Student: The target is tail completion protein gp17 from an unclassified Sphingobium.

Target sequence: MIDTDFYIALSSAIGALKAYPNIAAKNANAPFVVYQRVSTQRSTTLDGPDGLAVASYRVDIYAKSLLEAQQIAYTACVELVSYKSDSIHYITIINEQDGSDVSGSPDLYRIILDIDASYSWL

Starting minibinder: SLLEKFLQILENIVENYEEQVEYIEDEYENDGGKYTKAEYEQDMADAKQMFLDLLEALFKEMARALAEASHQ

Predicted structure:
């Protein structure tokens, strides 16, 4: 299951920080991470599927300051780009952007990562 | 160390499961009947299955990482 394999990769990259699928716990303490799979593309050839796929993830990093969120994002990206397992062949960081400047509330800052996990699904 | 990293991930998995169970129980108790027993039972089953799936993924990766370290 790619979502559980991705969680292991993400948790390995962020250490003691909590990572939540889809929605953070109501009492989550910053810093924390939320992740969700937004698409999956499976490779098909003229001879049928080759067993390869790409899962695209949105990873939101929440922290009490922008600098802290940026530092967590940098460290996570460094760890993720070298991560591989039996199923996950490589991880690609597609995009990073500051998502906190659109809120009117400075309670938490957010960095948004778009991440692709290339994996074997067969 | 490799062991410390896997123990931290295990702790995260257990804590997330406990948080999810508490959330589901609170919603069922406090929703005024809007959250049905069938939905509660399904959500509890889903949380347990996610927990078991994460444990399986962690132990599989731990076995791979230990095998890799023995060849280093």
């Amino acid at each position: 299951m790619i979502d559980t394999d991705f969680y292991i990769a993400l948790s390995s990259a962020i250490g003691a920080l909590k990572a939540y699928p889809n929605i953070a716990a109501k009492n989550a303490n910053a810093p924390f991470v939320v992740y969700q799979r937004v698409s999956t593309q499976r490779s098909t050839t003229l001879d049928g599927p080759d067993g390869l796929a790409v899962a695209s993830y949105r990873v939101d990093i929440y922290a009490k300051s922008l600098l802290e969120a940026q530092q967590i994002a940098y460290t996570a990206c460094v760890e993720l780009v070298s991560y591989k397992s039996d199923s996950i062949h490589y991880i690609t960081i597609i995009n990073e952007q500051d998502g906190s400047d659109v809120s009117g509330s400075p309670d938490l800052y957010r960095i948004i990562l778009d991440i692709d996990a290339s994996y074997s699904w067969l | 160390s490799l062991l410390e990293k896997f123990l931290q991930i295990l702790e995260n998995i257990v804590e997330n499961y406990e948080e999810q169970v508490e959330y589901i129980e609170d919603e069922y108790e406090n929703d005024g009947g809007k959250y049905t027993k069938a939905e509660y039972e399904q959500d509890m089953a889903d949380a347990k299955q996610m927990f078991l799936d994460l444990l399986e993924a962690l132990f599989k990766e731990m076995a791979r990482a230990l095998a890799e370290a023995s060849h280093q």

Tutor: All the structures and outcomes here are computed predictions, with no measurement of binding behind them.

Student: What does E19D do in the binder's first helix?

Tutor: The variant ranks about level with the starting design, which remains the current lead. Aspartate keeps the salt bridge to target K18 but, being shorter, gives up the hydrogen bond to target Y20. Elsewhere, binder N16 gains a hydrogen bond to target Y7, while binder E15 loses its bridge to K18. The changes may simply balance.

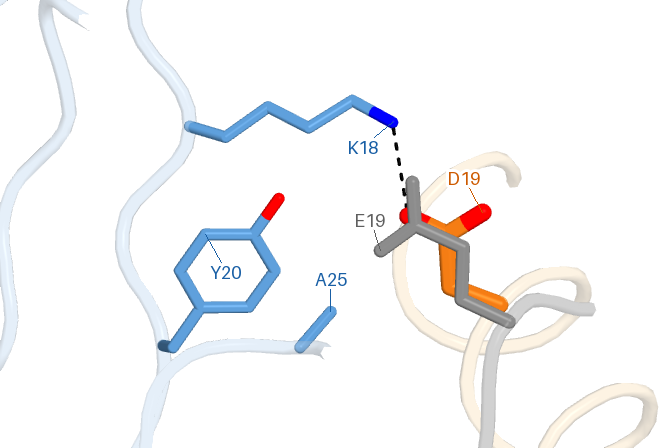
E19D near target K18, Y20 and A25, with the old side chain in gray, the new one in orange and target residues in blue. Only one of the repeated predictions is pictured each time, with dashes for its possible hydrogen bonds; the discussion ignores those that don't recur across predictions.

Student: And R64Y, in the second helix?

Tutor: Predicted affinity increases, and this becomes the current lead. Like arginine, tyrosine rests against S85 and D86 in a target loop, and its ring may offer them a firmer surface than a flexible chain does. A salt bridge also appears between binder K5 and target E79, so the gain need not be entirely local.

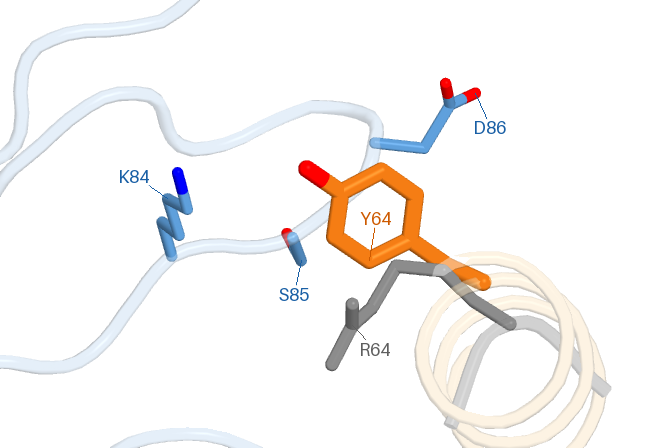
R64Y beside target K84, S85 and D86.

Student: With Y64 in place, what about I9M in the first helix?

Tutor: It ranks far lower. Methionine touches the same stretch of target helix as isoleucine: I8, S11 and S12. Around it, though, binder N12 loses its hydrogen bond to target S11, and binder K5 its bridge to target E79. Perhaps the compact, branched isoleucine seats the helix in a way the longer methionine cannot.

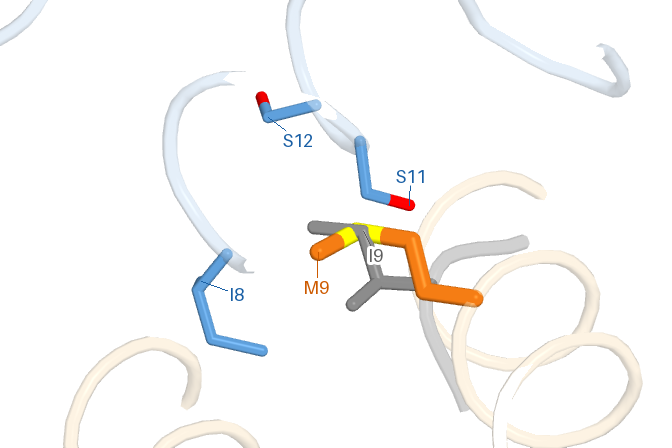
I9M against target I8, S11 and S12.

Student: What if E15R reverses a charge on that helix?

Tutor: Predicted affinity hardly moves, so the current lead stands. The salt bridge to target K18 gives way to a hydrogen bond with the backbone of target A16. Binder N16 and E19 also lose hydrogen bonds to target A19 and Y20, respectively. The acid at position 15 appears dispensable.

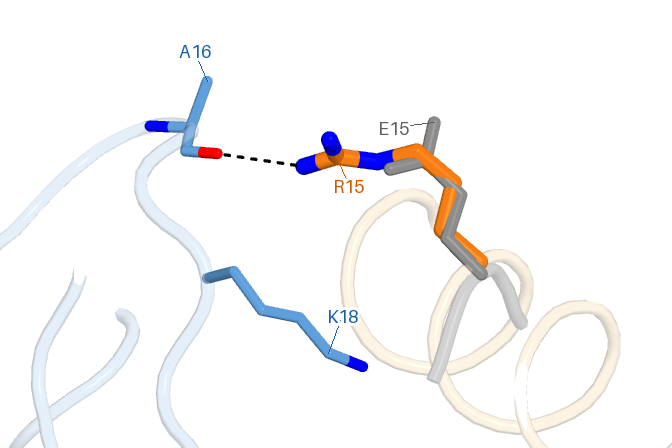
E15R near target A16 and K18.

Student: How does N12E fare, also in the first helix?

Tutor: It is expected to hurt badly. Asparagine hydrogen-bonds to target S11 and the backbone of G15. Glutamate holds on to S11 and touches target A16, but the G15 bond goes, as does binder N16's bond to target A19. An amide can donate a hydrogen bond to a backbone carbonyl, whereas a carboxylate cannot, which may be part of the cost.

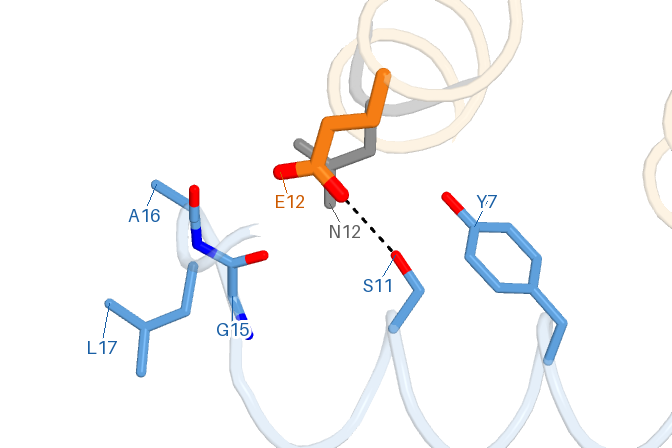
N12E among target Y7, S11, G15, A16 and L17.

Student: And an aromatic there, N12W?

Tutor: Predicted affinity is much lower. Tryptophan lies across target S11, G15, A16 and K18 without asparagine's hydrogen bonds, and binder Q8 comes away from G15 and A16. The bulky ring probably crowds a spot where the binder helix approaches the target loop closely.

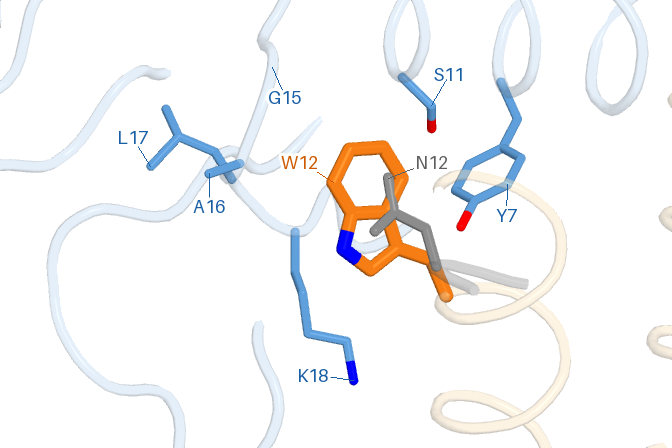
N12W among target Y7, S11, G15, A16, L17 and K18.

Student: One helical turn along, what does N16K do?

Tutor: The variant ranks far lower, and the binder docks differently. Asparagine hydrogen-bonds to target Y7 and the backbone of A19, while lysine ends up against target I8 and S11. That suggests the short amide helps fix the binder's position, a job the long, charged lysine does not take over.

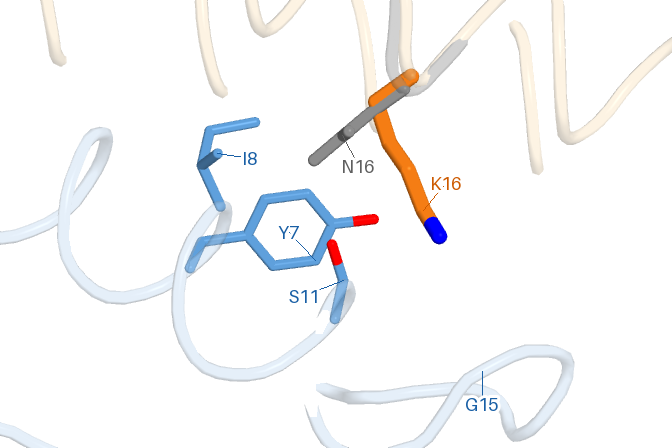
N16K with target Y7, I8, S11 and G15, the old binder overlaid on the new pose.

Student: Back at position 12, how about N12R?

Tutor: Predicted affinity decreases sharply. Arginine donates hydrogen bonds to the backbone of target G15 and L17, but the bond to S11 is gone, and binder I9 loses touch with target I8. Reaching the loop backbone is apparently not enough. Glutamate, tryptophan and arginine are all larger than asparagine, and none bonds to S11 and G15 together.

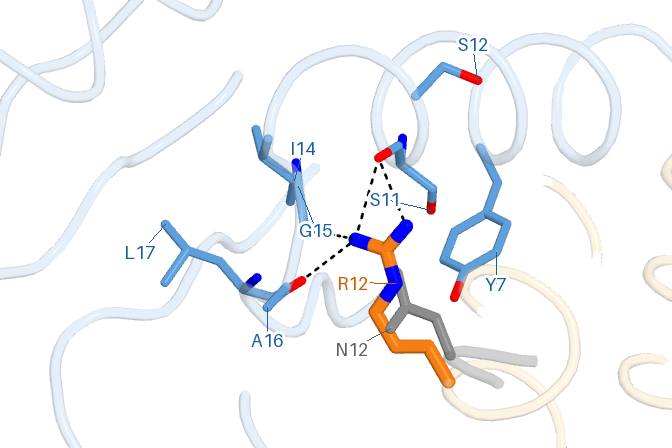
N12R among target Y7, S11, S12, I14, G15, A16 and L17.

Student: What comes of E61Q in the second helix?

Tutor: It ranks higher and becomes the current lead, keeping Y64. Glutamate only leans on target I8 and S85. Glutamine retains those contacts and adds hydrogen bonds to target Y83 and the backbone of K84, while binder Y64 now touches K84 too. The likely advantage is an amide that can donate hydrogen bonds and brings no negative charge near target D86.

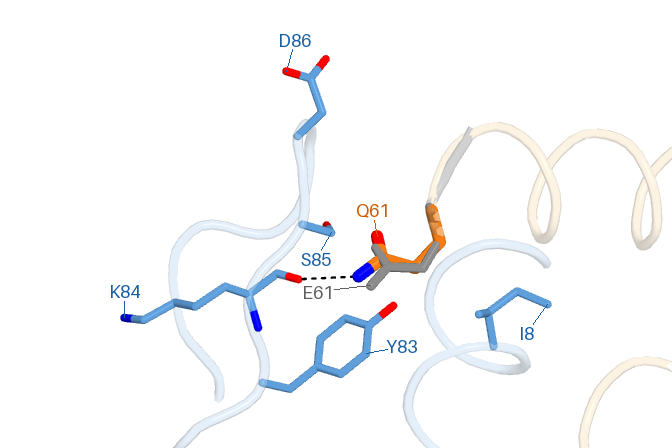
E61Q beside target I8, Y83, K84, S85 and D86.

Student: And M50L, earlier in that helix?

Tutor: The ranking is essentially unchanged, and the current lead stays. Methionine and leucine each only graze target T4, so exchanging these hydrophobic side chains leaves the interface much as it is.

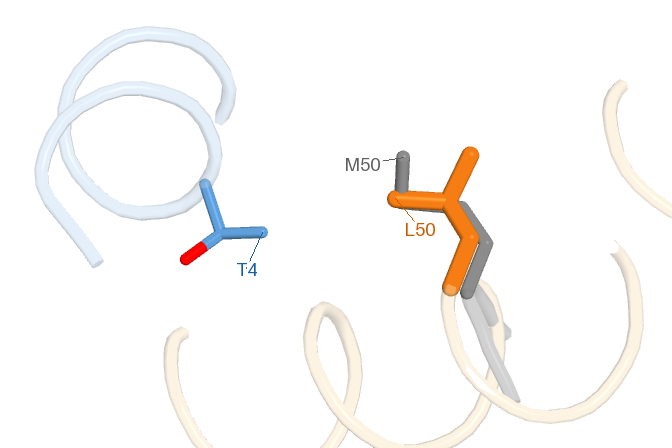
M50L near target T4.

Student: What about L3M, near the binder's N-terminus?

Tutor: Predicted affinity is about the same, so it is not adopted. Neither residue makes a consistent contact with the target. Binder E19 regains a salt bridge to target K18 that the current lead lacks, with no evident benefit.

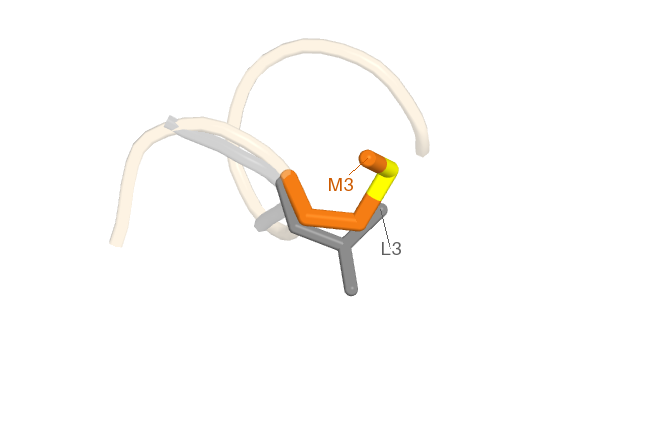
L3M, with no target residue close enough to be drawn.

Student: How does A57K do in the second helix?

Tutor: This mutation is expected to hurt. Alanine fits against target T4 and I8. Lysine keeps those neighbors and adds a salt bridge to target D5, but binder L58 loses contact with I8, and binder N16 loses its bond to target A19. The longer side chain may nudge the helices out of place, costing more than the bridge returns.

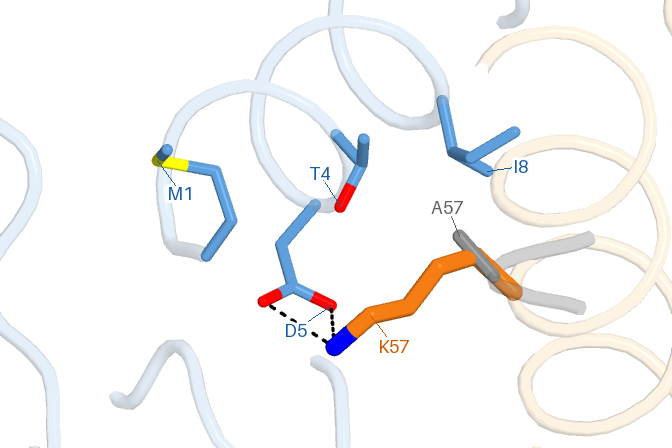
A57K among target M1, T4, D5 and I8.

Student: And D53E, a turn earlier?

Tutor: It ranks alongside the current lead without replacing it. Either acid just brushes target T4, so the extra length finds nothing new to engage.

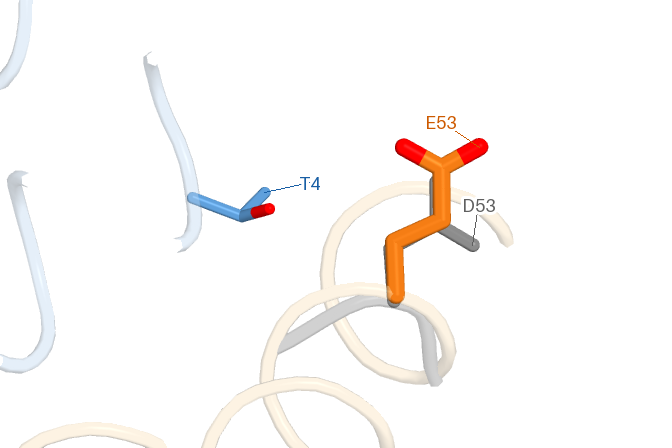
D53E near target T4.

Student: What does a ring do at position 50, with M50Y?

Tutor: Predicted affinity holds roughly steady, and the mutation is not kept. Tyrosine makes fuller contact with target T4 than methionine does and hydrogen-bonds to target Y35. Meanwhile, binder N16 loses its bond to target A19, and binder E19 leaves target A25, which may offset the gain.

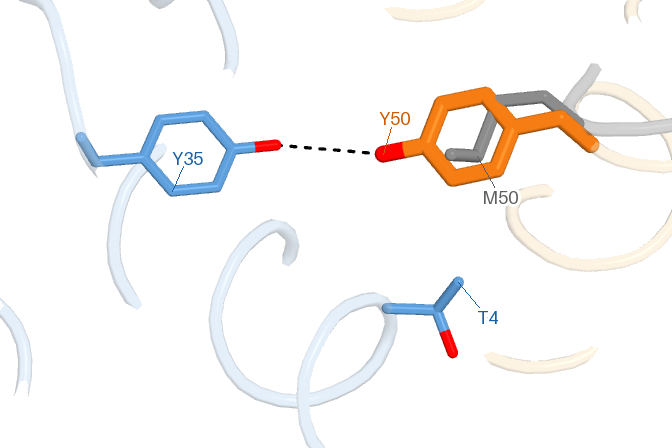
M50Y with target T4 and Y35.

Student: What happens with N12W now that Q61 is present?

Tutor: Again it ranks far lower. The ring touches target S11, A16, L17 and K18, but asparagine's hydrogen bonds vanish, and binder Q8 again parts from target G15 and A16. The improved second helix does not appear to compensate.

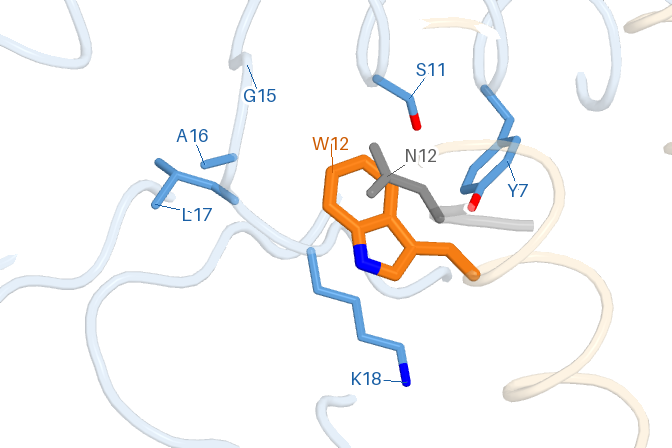
N12W in the Q61 background, among target Y7, S11, G15, A16, L17 and K18.

Student: And E19M in the first helix?

Tutor: Predicted affinity is lower. Methionine still touches target Y20, but loses glutamate's hydrogen bond to it and the contact with target A25. Since aspartate also gives up that bond at no clear cost, what matters may be having an acid near target K18, even though their salt bridge comes and goes.

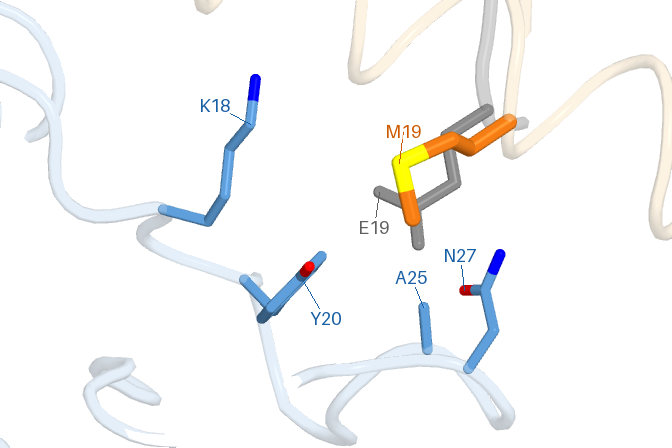
E19M near target K18, Y20, A25 and N27.

Student: Further along that helix, what does D26S do?

Tutor: It leaves the ranking about where it is, and the current lead stands. Neither aspartate nor serine contacts the target reliably, so this charge seems to contribute little.

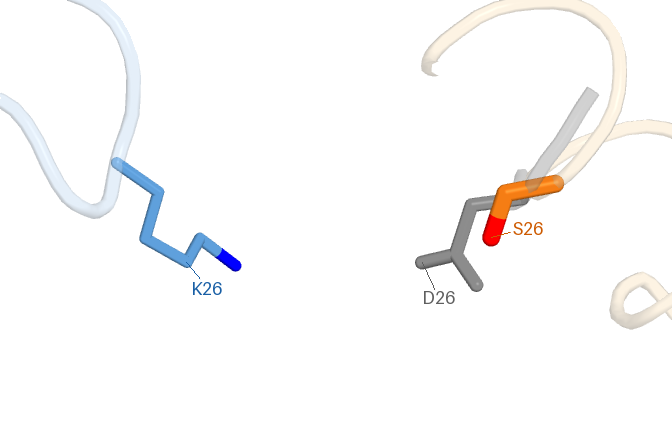
D26S near target K26.

Student: How about Y64W in the second helix?

Tutor: Predicted affinity is similar, so tyrosine stays. Tryptophan covers the same target residues, K84, S85 and D86. Either aromatic seems to suit this loop, with no evident reward for the larger ring.

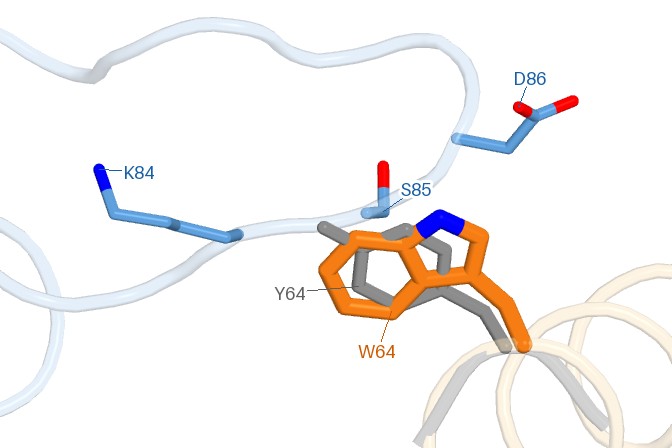
Y64W beside target K84, S85 and D86.

Student: Which design comes out best overall?

Tutor: The one carrying R64Y and E61Q. It ranks far higher than the start, and its interface is predicted with confidence.

Final sequence: SLLEKFLQILENIVENYEEQVEYIEDEYENDGGKYTKAEYEQDMADAKQMFLDLLEALFKQMAYALAEASHQ

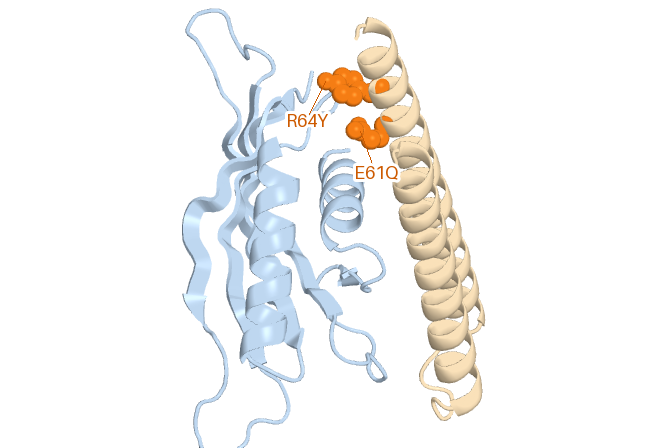
The final complex, with the target in pale blue, the binder in pale orange and the side chains that differ from the start as orange spheres.

Student: So what does this target want from a binder?

Tutor: On the binder's first helix, the predictions favor short amides at 12 and 16, with N12 bonding to target S11 and G15, and N16 to target Y7 and A19. They also favor a compact isoleucine at 9, against target I8, S11 and S12, and an acid at 19, near target K18 and Y20.

On the second helix, they favor a small residue at 57, a neutral amide at 61 to bond with target Y83 and K84, and an aromatic at 64 against the target's K84 to D86 loop. Binder I13, L54 and L58 provide hydrophobic contact around target T4, Y7 and I8, though no variant tests them. Binder positions 3, 15, 26, 50 and 53 tolerate the mutations tried.

The predictions argue against larger side chains at 12, lysine at 16 or 57, and methionine at 9 or 19. Here, a new salt bridge or a broader contact is not expected to help if it unsettles the existing fit.